Q: What is the target?

A: The bacterial ribosomal silencing factor RsfS, which keeps ribosomal subunits from joining. The binder is a 75-residue miniprotein.

Q: Here is the target sequence: MQNRIDNITNSLDKNKAEGIEVFDLRAKNYFVEYAIIASSLGPRHTAALLNHLKDDLKPAEKFNNVDESGDWIVVDLGDILIHIMTPEYRVKYDMESFLSALATGKEGEDGEVL

And the starting binder: NKRRLLRRVRITKESNGAEYVVDLFYEERKGYIVIVKAGDKVVEVDNMTLFQALDLIFKLKENPEEVVAEIEKEQ

The two are predicted to dock like this:
């Protein structure tokens, strides 16, 4: 597992992704074991990071699914989810809070006042 | 099939005191699921990707009444 995470984070870092974070979800009997998040500069960089992951990780990793929505890509390796998005999207969707809550098992209960 | 609660957001609209409870679940055969409780109303959207579910929650945070109405119209 650690070698696989290192391969992913090294590919992202080598190709100029920033803010790379790894979340260990194993303690909460979650449906994936790890989540990885990284920042891109925009749509072209997001797409380039995905292509580099494909080049660097295949055929050892099976890409079960790749969801592409604008500046946000989610790569599903089965037991690892990789999120690539702009910093603006990380703030918009509160990604660190969401992933941290999953890692701690607090189910991410939030309050909003509009 | 067991639903795992991943996130709960409680939305209160100050102008009229309306309250919404938005739950995010995952279930193996249904993917990501968003359930919204608004008084007596309960709406559910399933078979979503994570992006679709989080984007729906973002939209609910912006305008829960409009988003609930749109879900009901499609169902």
């Amino acid at each position: 597992m650690q070698n696989r995470i290192d391969n992913i984070t090294n590919s992202l870092d080598k190709n100029k992704a920033e803010g790379i974070e790894v979340f260990d979800l194993r303690a909460k009997n979650y449906f994936v074991e790890y989540a990885i998040i990284a920042s891109s500069l925009g749509p072209r960089h997001t797409a380039a990071l995905l292509n580099h992951l494909k080049d660097d990780l295949k055929p050892a990793e099976k890409f079960n699914n790749v969801d592409e929505s604008g500046d946000w890509i989610v790569v599903d390796l089965g037991d690892i989810l990789i999120h690539i998005m702009t910093p603006e999207y990380r703030v918009k969707y509160d990604m660190e809070s969401f992933l941290s809550a999953l890692a701690t098992g607090k189910e991410g209960e939030d309050g909003e006042v509009l | 099939n067991k639903r795992r609660l991943l996130r709960r957001v409680r939305i209160t609209k100050e102008s009229n005191g309306a309250e919404y409870v938005v739950d995010l679940f995952y279930e193996e055969r249904k993917g990501y699921i968003v359930i919204v409780k608004a008084g007596d109303k309960v709406v559910e959207v399933d078979n979503m990707t994570l992006f679709q579910a989080l984007d729906l929650i973002f939209k609910l945070k912006e305008n829960p009444e409009e988003v609930v109405a749109e879900i009901e119209k499609e169902q």

Where do they meet?

A: The binder's first helix lies against the target's Trp72, Tyr93, Met95 and Phe98, while its first strand follows the target's C-terminal tail. Every structure and effect here is computed, with no binding measured.

Q: In what direction, if any, would isoleucine in place of the binder's Leu50, with alanine in place of Pro64, move binding?

A: Sharply downward, as predicted. Leu50 rests on the target's Phe98 and Pro64 on its Leu114, but the mutant has no reliable placement. Either change could be responsible.

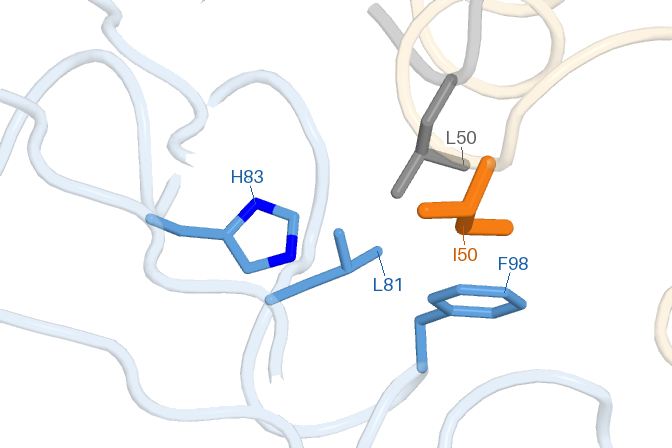
Isoleucine (orange) replaces Leu50 (gray) near the target's Leu81, His83 and Phe98 (blue). Only one of the repeated predictions is pictured each time, with dashes for its possible hydrogen bonds; the discussion ignores those that don't recur across predictions.

Q: Would you expect glutamine in place of Glu62 to help the binder engage?

A: No, predicted engagement seems unaffected. Both side chains only graze the target's Leu114, so the charge appears to matter little here. The starting binder remains the working design.

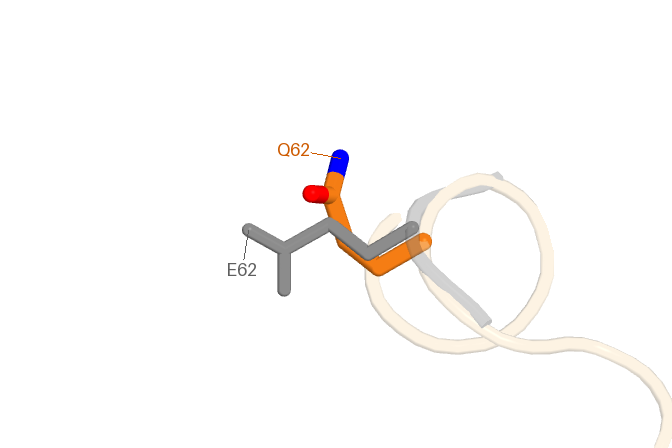
Glutamine replaces Glu62, with no target residue close enough to draw.

Q: Do arginine in place of Glu14 and tyrosine in place of Leu50 cost us any binding?

A: No, they gain predicted binding, and this becomes the working design. Arg14 keeps the same contacts with the target's Val113 and Leu114. Tyr50 still meets Phe98, but also reaches Val74, Leu81 and His83, hydrogen-bonding to the histidine. A ring with a polar tip plausibly suits that mostly greasy patch, though the mutations' shares are unknown.

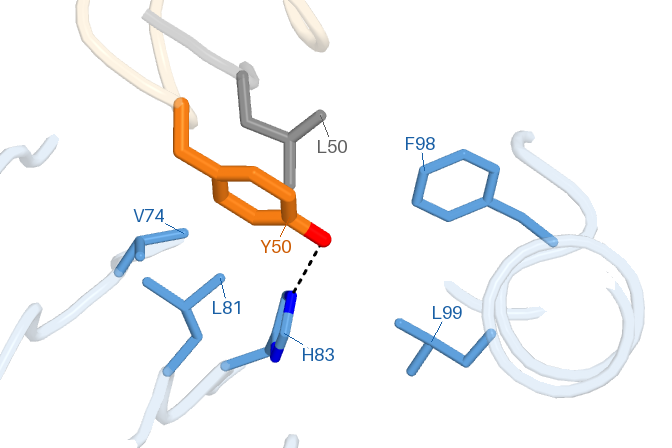
Tyrosine replaces Leu50 among the target's Val74, Leu81, His83, Phe98 and Leu99.

Q: Which way would lysine in place of Leu54 move binding?

A: Far downward, by prediction. Leu54 nestles against the target's Trp72 and Phe98, and with lysine no convincing complex forms. Burying a charge between those rings is probably too costly.

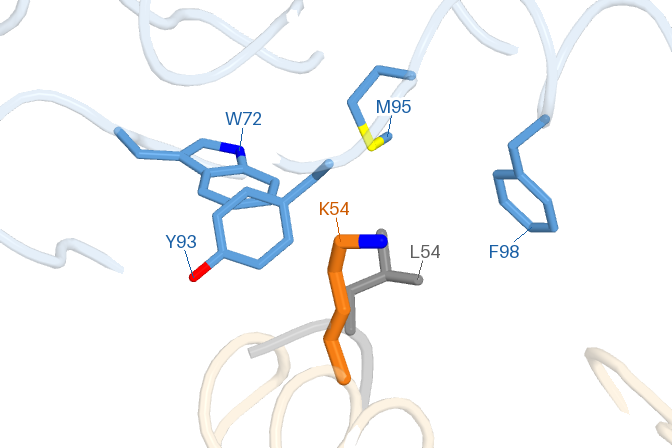
Lysine replaces Leu54 near the target's Trp72, Tyr93, Met95 and Phe98.

Q: Would you expect valine in place of Arg7, with lysine in place of Glu62, to help?

A: No, they should greatly hinder engagement. The binder shifts, and position 7 trades the target's Phe98 and a salt bridge to Asp110 for Tyr30 and Leu102. In the working design Glu62 pairs with the target's Lys92, whereas Lys62, now of like charge, finds no lasting partner.

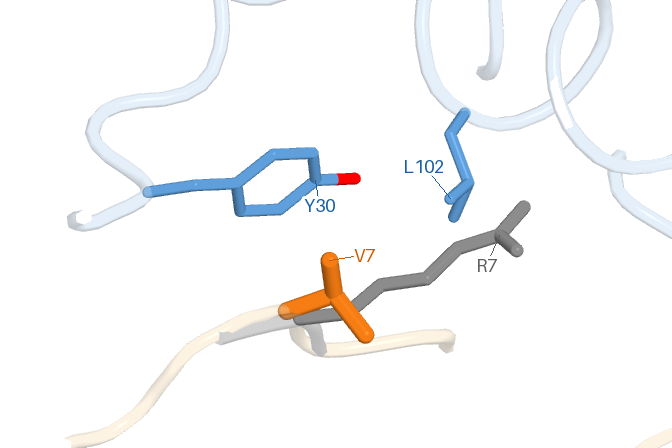
Valine replaces Arg7 near the target's Tyr30 and Leu102, with the old binder laid onto the new pose.

Q: Do glutamate in place of Arg10 and asparagine in place of Tyr50 cost anything?

A: Yes, much predicted binding is lost, and the placement becomes uncertain. Arg10 forms a salt bridge with the target's Glu109, which glutamate would probably repel. Asparagine also seems too small and polar for the tyrosine's patch.

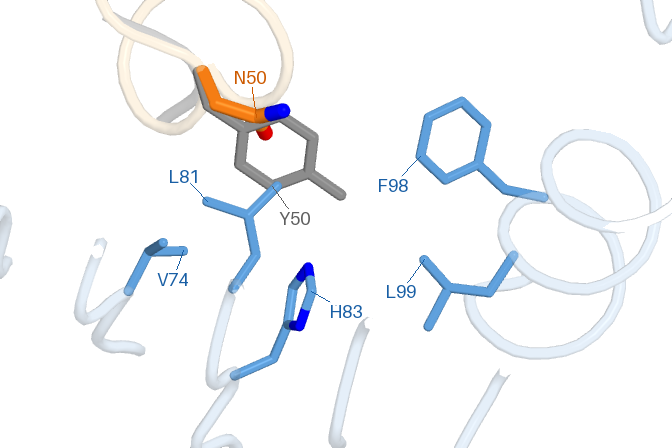
Asparagine replaces Tyr50, overlaid on the earlier pose, near the target's Val74, Leu81, His83, Phe98 and Leu99.

Q: Where would lysine in place of Arg7, with leucine in place of Arg10, take binding?

A: In no real direction; the prediction stays put, as does the working design. Lys7 still leans on the target's Phe98, and Leu10 lies along the tail, keeping a backbone hydrogen bond to Glu112. The salt bridges to Asp110 and Glu109 vanish, suggesting they are dispensable.

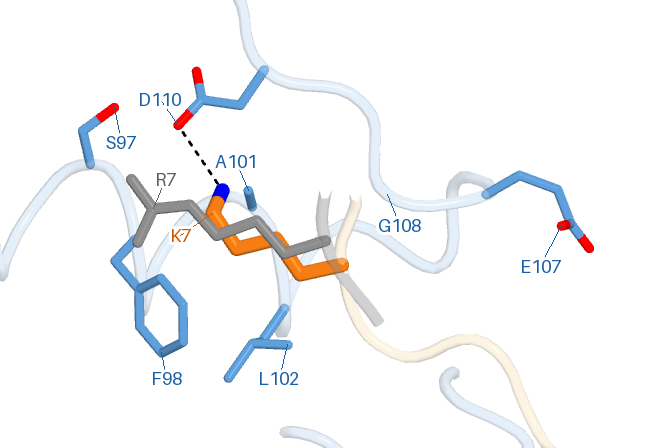
Lysine replaces Arg7 near the target's Phe98, Ala101, Leu102 and Asp110.

Q: Should aspartate in place of Thr12, with histidine in place of Glu62, help engagement?

A: No, they should hinder it severely. Thr12 pairs through its backbone with the target's Glu112 and Leu114, and Glu62 with Lys92, but the mutant has no dependable pose. Aspartate favors strands poorly and adds charge beside an acidic tail, though histidine may contribute.

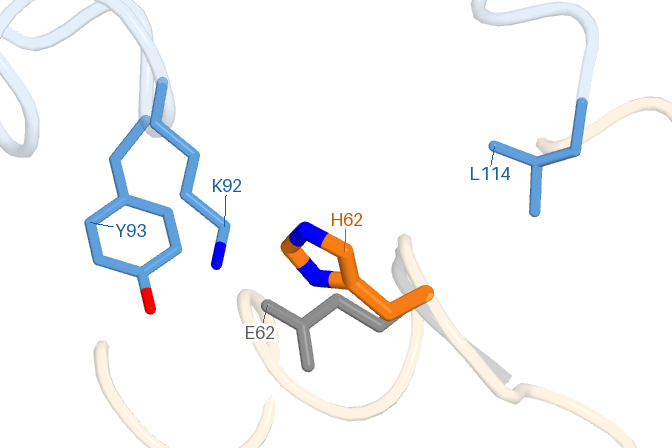
Histidine replaces Glu62, overlaid on the earlier pose, near the target's Lys92, Tyr93 and Leu114.

Q: Is there a cost to isoleucine in place of Leu6 and glutamate in place of Phe58?

A: Yes, a heavy predicted loss, with no clear docking position. Leu6 touches the target's Tyr30 and Leu102, while Phe58 covers Trp72, Tyr93 and Met95. Putting a charge on that hydrophobic surface looks the harsher change, but it isn't isolated.

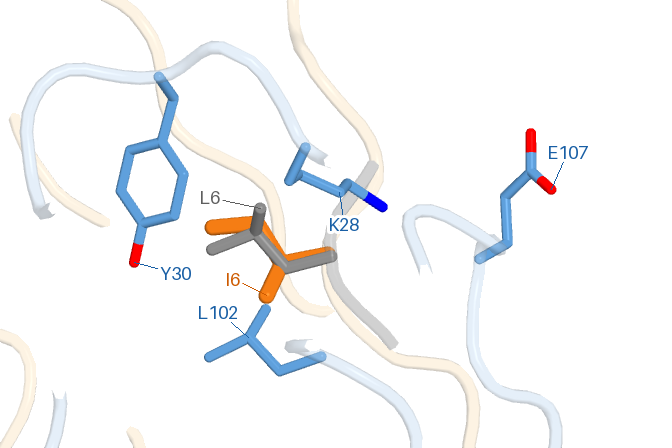
Isoleucine replaces Leu6, overlaid on the earlier pose, near the target's Lys28, Tyr30, Leu102 and Glu107.

Q: In what direction would lysine in place of Tyr50 move binding?

A: Steeply downward in the model. Tyrosine fits against the target's Val74, Leu81, His83 and Phe98, while lysine leaves no trustworthy complex. This mutation stands alone, suggesting that the patch needs an uncharged partner.

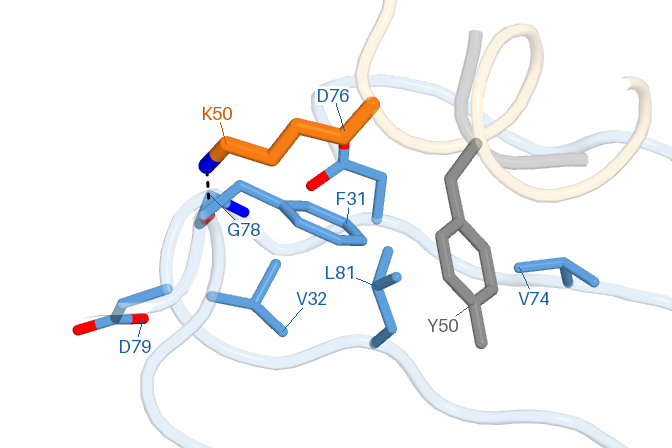
Lysine replaces Tyr50, drawn with target residues including Phe31, Val74, Asp76 and Leu81.

Q: Would you expect tyrosine in place of Arg8, with valine in place of Leu24, to help?

A: No, they should weaken engagement greatly. Arg8 makes backbone hydrogen bonds with the target's Gly108 and Asp110, and Leu24 touches Phe98. Neither replacement holds a steady contact, and the binder moves, parting Tyr50 from Phe98. Valine may simply be too short.

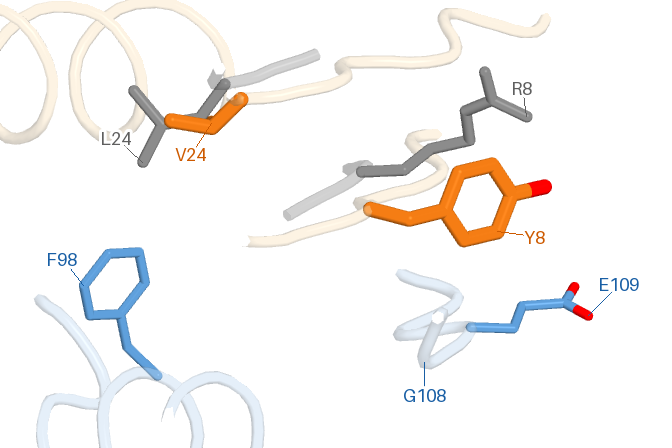
Tyrosine replaces Arg8 and valine replaces Leu24, with the target's Phe98, Gly108 and Glu109.

Q: Do lysine in place of Arg8 and glutamate in place of Phe58 cost us binding?

A: Yes, a great deal is predicted to go, along with any settled pose. Lysine preserves the charge beside the target's Glu109, whereas glutamate removes the ring from Trp72, Tyr93 and Met95. Both mutants carrying Glu58 fare badly, which casts suspicion on it without proving the case.

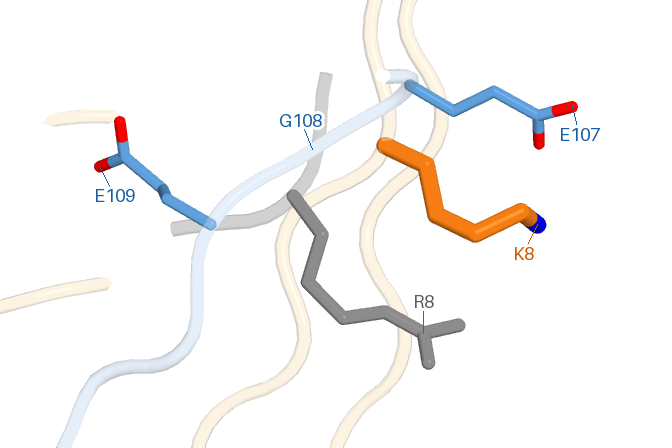
Lysine replaces Arg8 near the target's Glu107, Gly108 and Glu109.

Q: Which way would lysine in place of Arg7 move binding by itself?

A: Neither way; predicted binding stays about level, and the working design stands. Lysine drops the salt bridge to the target's Asp110 but keeps Phe98 and adds Ala101. A long side chain lying on the phenylalanine may be what counts.

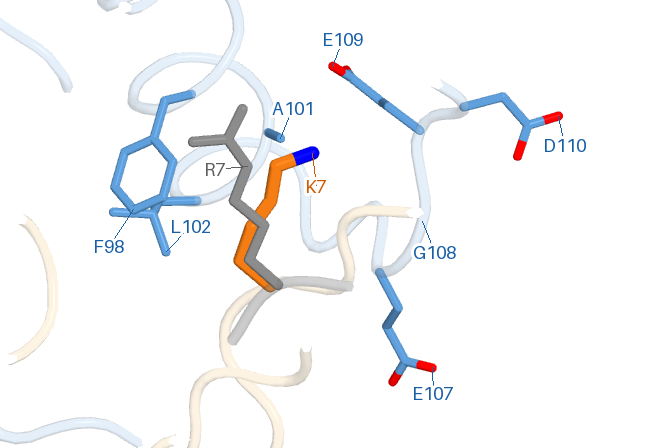
Lysine replaces Arg7 beside the target's Phe98, Ala101, Leu102 and Asp110.

Q: Should asparagine in place of Arg14, with tryptophan in place of Tyr50, help the binder?

A: No, they should hinder it badly, leaving its position unresolved. Arg14 holds the target's Val113 and Leu114, as glutamate did. Tryptophan may be too bulky for the tyrosine's niche and lacks its hydroxyl for His83, but asparagine could share the blame.

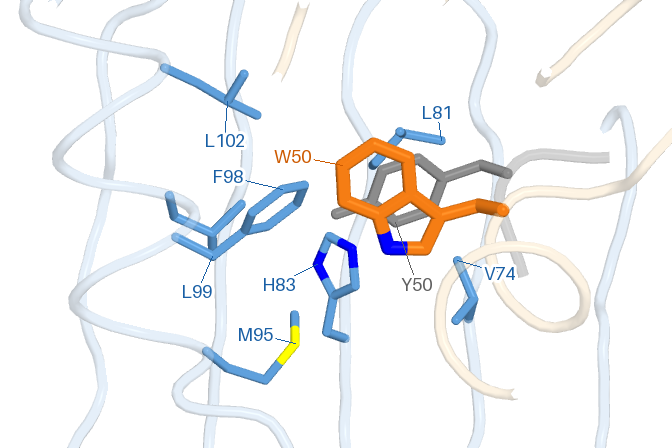
Tryptophan replaces Tyr50 among the target's Val74, Leu81, His83, Met95 and Phe98.

Q: Do lysine in place of Phe51 and phenylalanine in place of Leu54 cost anything?

A: No, predicted binding improves, and both join the working design. Like Phe51, Lys51 lies against the target's Asp67, Trp72 and Val74, but it adds a salt bridge to Asp67 and hydrogen bonds to Ser69 and the Trp72 backbone. Phe54 keeps Phe98 and reaches Tyr93 and Met95. The pair seems to match charge to the polar rim and a ring to the hydrophobic center, despite losing the bridge between Glu62 and the target's Lys92.

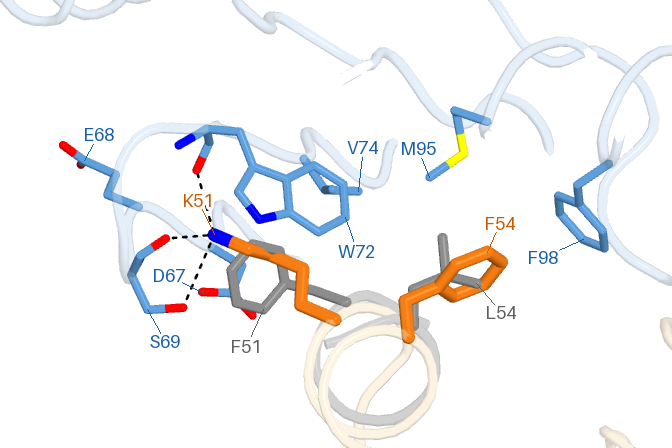
Lysine replaces Phe51 and phenylalanine replaces Leu54, near the target's Asp67, Ser69, Trp72, Met95 and Phe98.

Q: In what direction would isoleucine in place of Thr12 move binding?

A: Upward, as modelled, so it is carried forward. Threonine's backbone hydrogen bonds to the target's Glu112 and Leu114 disappear, and isoleucine only brushes Val113 and Leu114. The binder's Lys61 gains a contact with Leu114, but the contacts don't really explain the improvement.

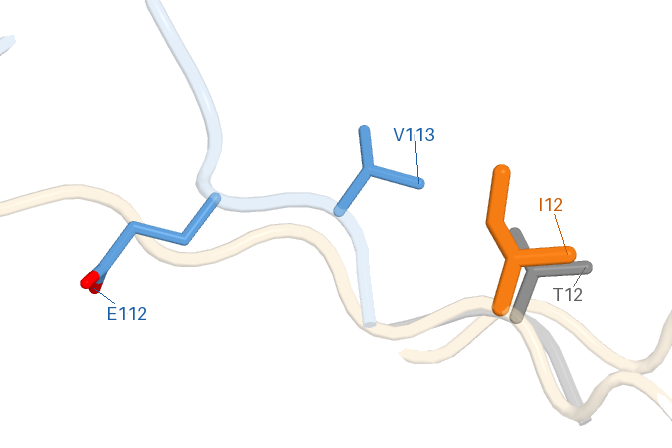
Isoleucine replaces Thr12 near the target's Glu112 and Val113.

Q: Would you expect phenylalanine in place of Lys51, with leucine in place of Phe54, to help?

A: No, this reversal should hinder engagement greatly. Phe51 spreads over the target's Asp67, Ser69 and Trp72 without lysine's polar bonds. Leu54 gives up the target's Tyr93, as does the binder's Asp55. That supports Lys51 and Phe54 as a pair, without separating them.

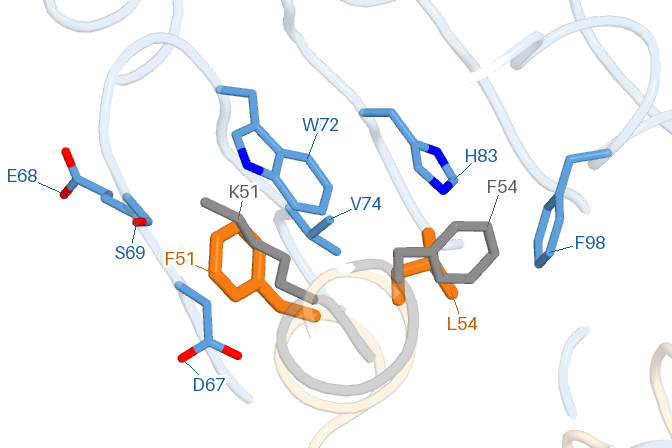
Phenylalanine replaces Lys51 and leucine replaces Phe54, near the target's Asp67, Ser69, Trp72 and Phe98.

Q: Do tyrosine in place of Arg10 and leucine in place of Phe58 cost us binding?

A: Yes, the predicted loss is large, and no credible arrangement emerges. Arg10 pairs through its backbone with the target's Glu112 and Val113, and Phe58 rests on Lys92 and Tyr93. Leucine may cover that surface less well, or tyrosine may disturb the tail.

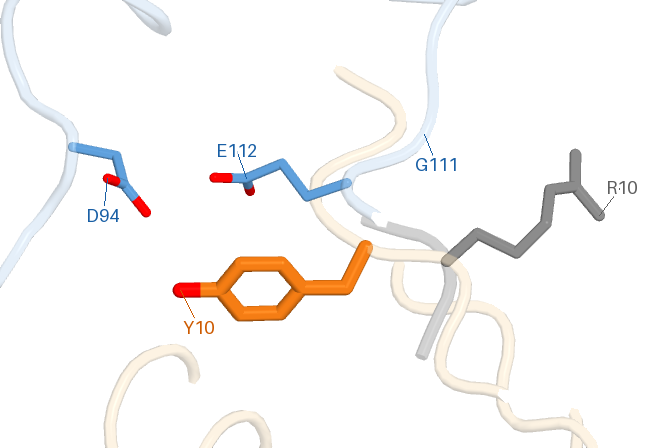
Tyrosine replaces Arg10, overlaid on the earlier pose, near the target's Asp94, Gly111 and Glu112.

Q: Which design comes out best?

A: The one carrying Ile12, Arg14, Tyr50, Lys51 and Phe54. It is predicted to bind far better than the start, with a confidently modelled interface: NKRRLLRRVRIIKRSNGAEYVVDLFYEERKGYIVIVKAGDKVVEVDNMTYKQAFDLIFKLKENPEEVVAEIEKEQ

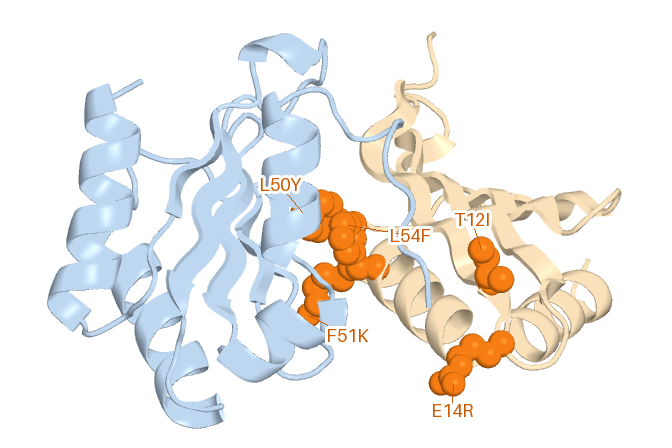
The final complex shows the target in pale blue, the binder in pale orange and the changed side chains as orange spheres.

Q: What does this target want from a binder?

A: The predictions favor a helix presenting tyrosine at 50 to the target's Val74, Leu81, His83 and Phe98, lysine at 51 to Asp67 and Ser69, and phenylalanine at 54 to Trp72, Tyr93, Met95 and Phe98. They also favor keeping Phe58 against Tyr93, although it only changes alongside other residues.

Along the tail, they favor a strand pairing through its backbone, with arginine or lysine at 7 and isoleucine at 12. Individual salt bridges from 7, 10 and 62 appear expendable. The clearest thing to avoid is lysine at 50 or 54. Acidic residues at 10, 12 or 58 and tryptophan at 50 also look unfavorable, on evidence from paired mutations only.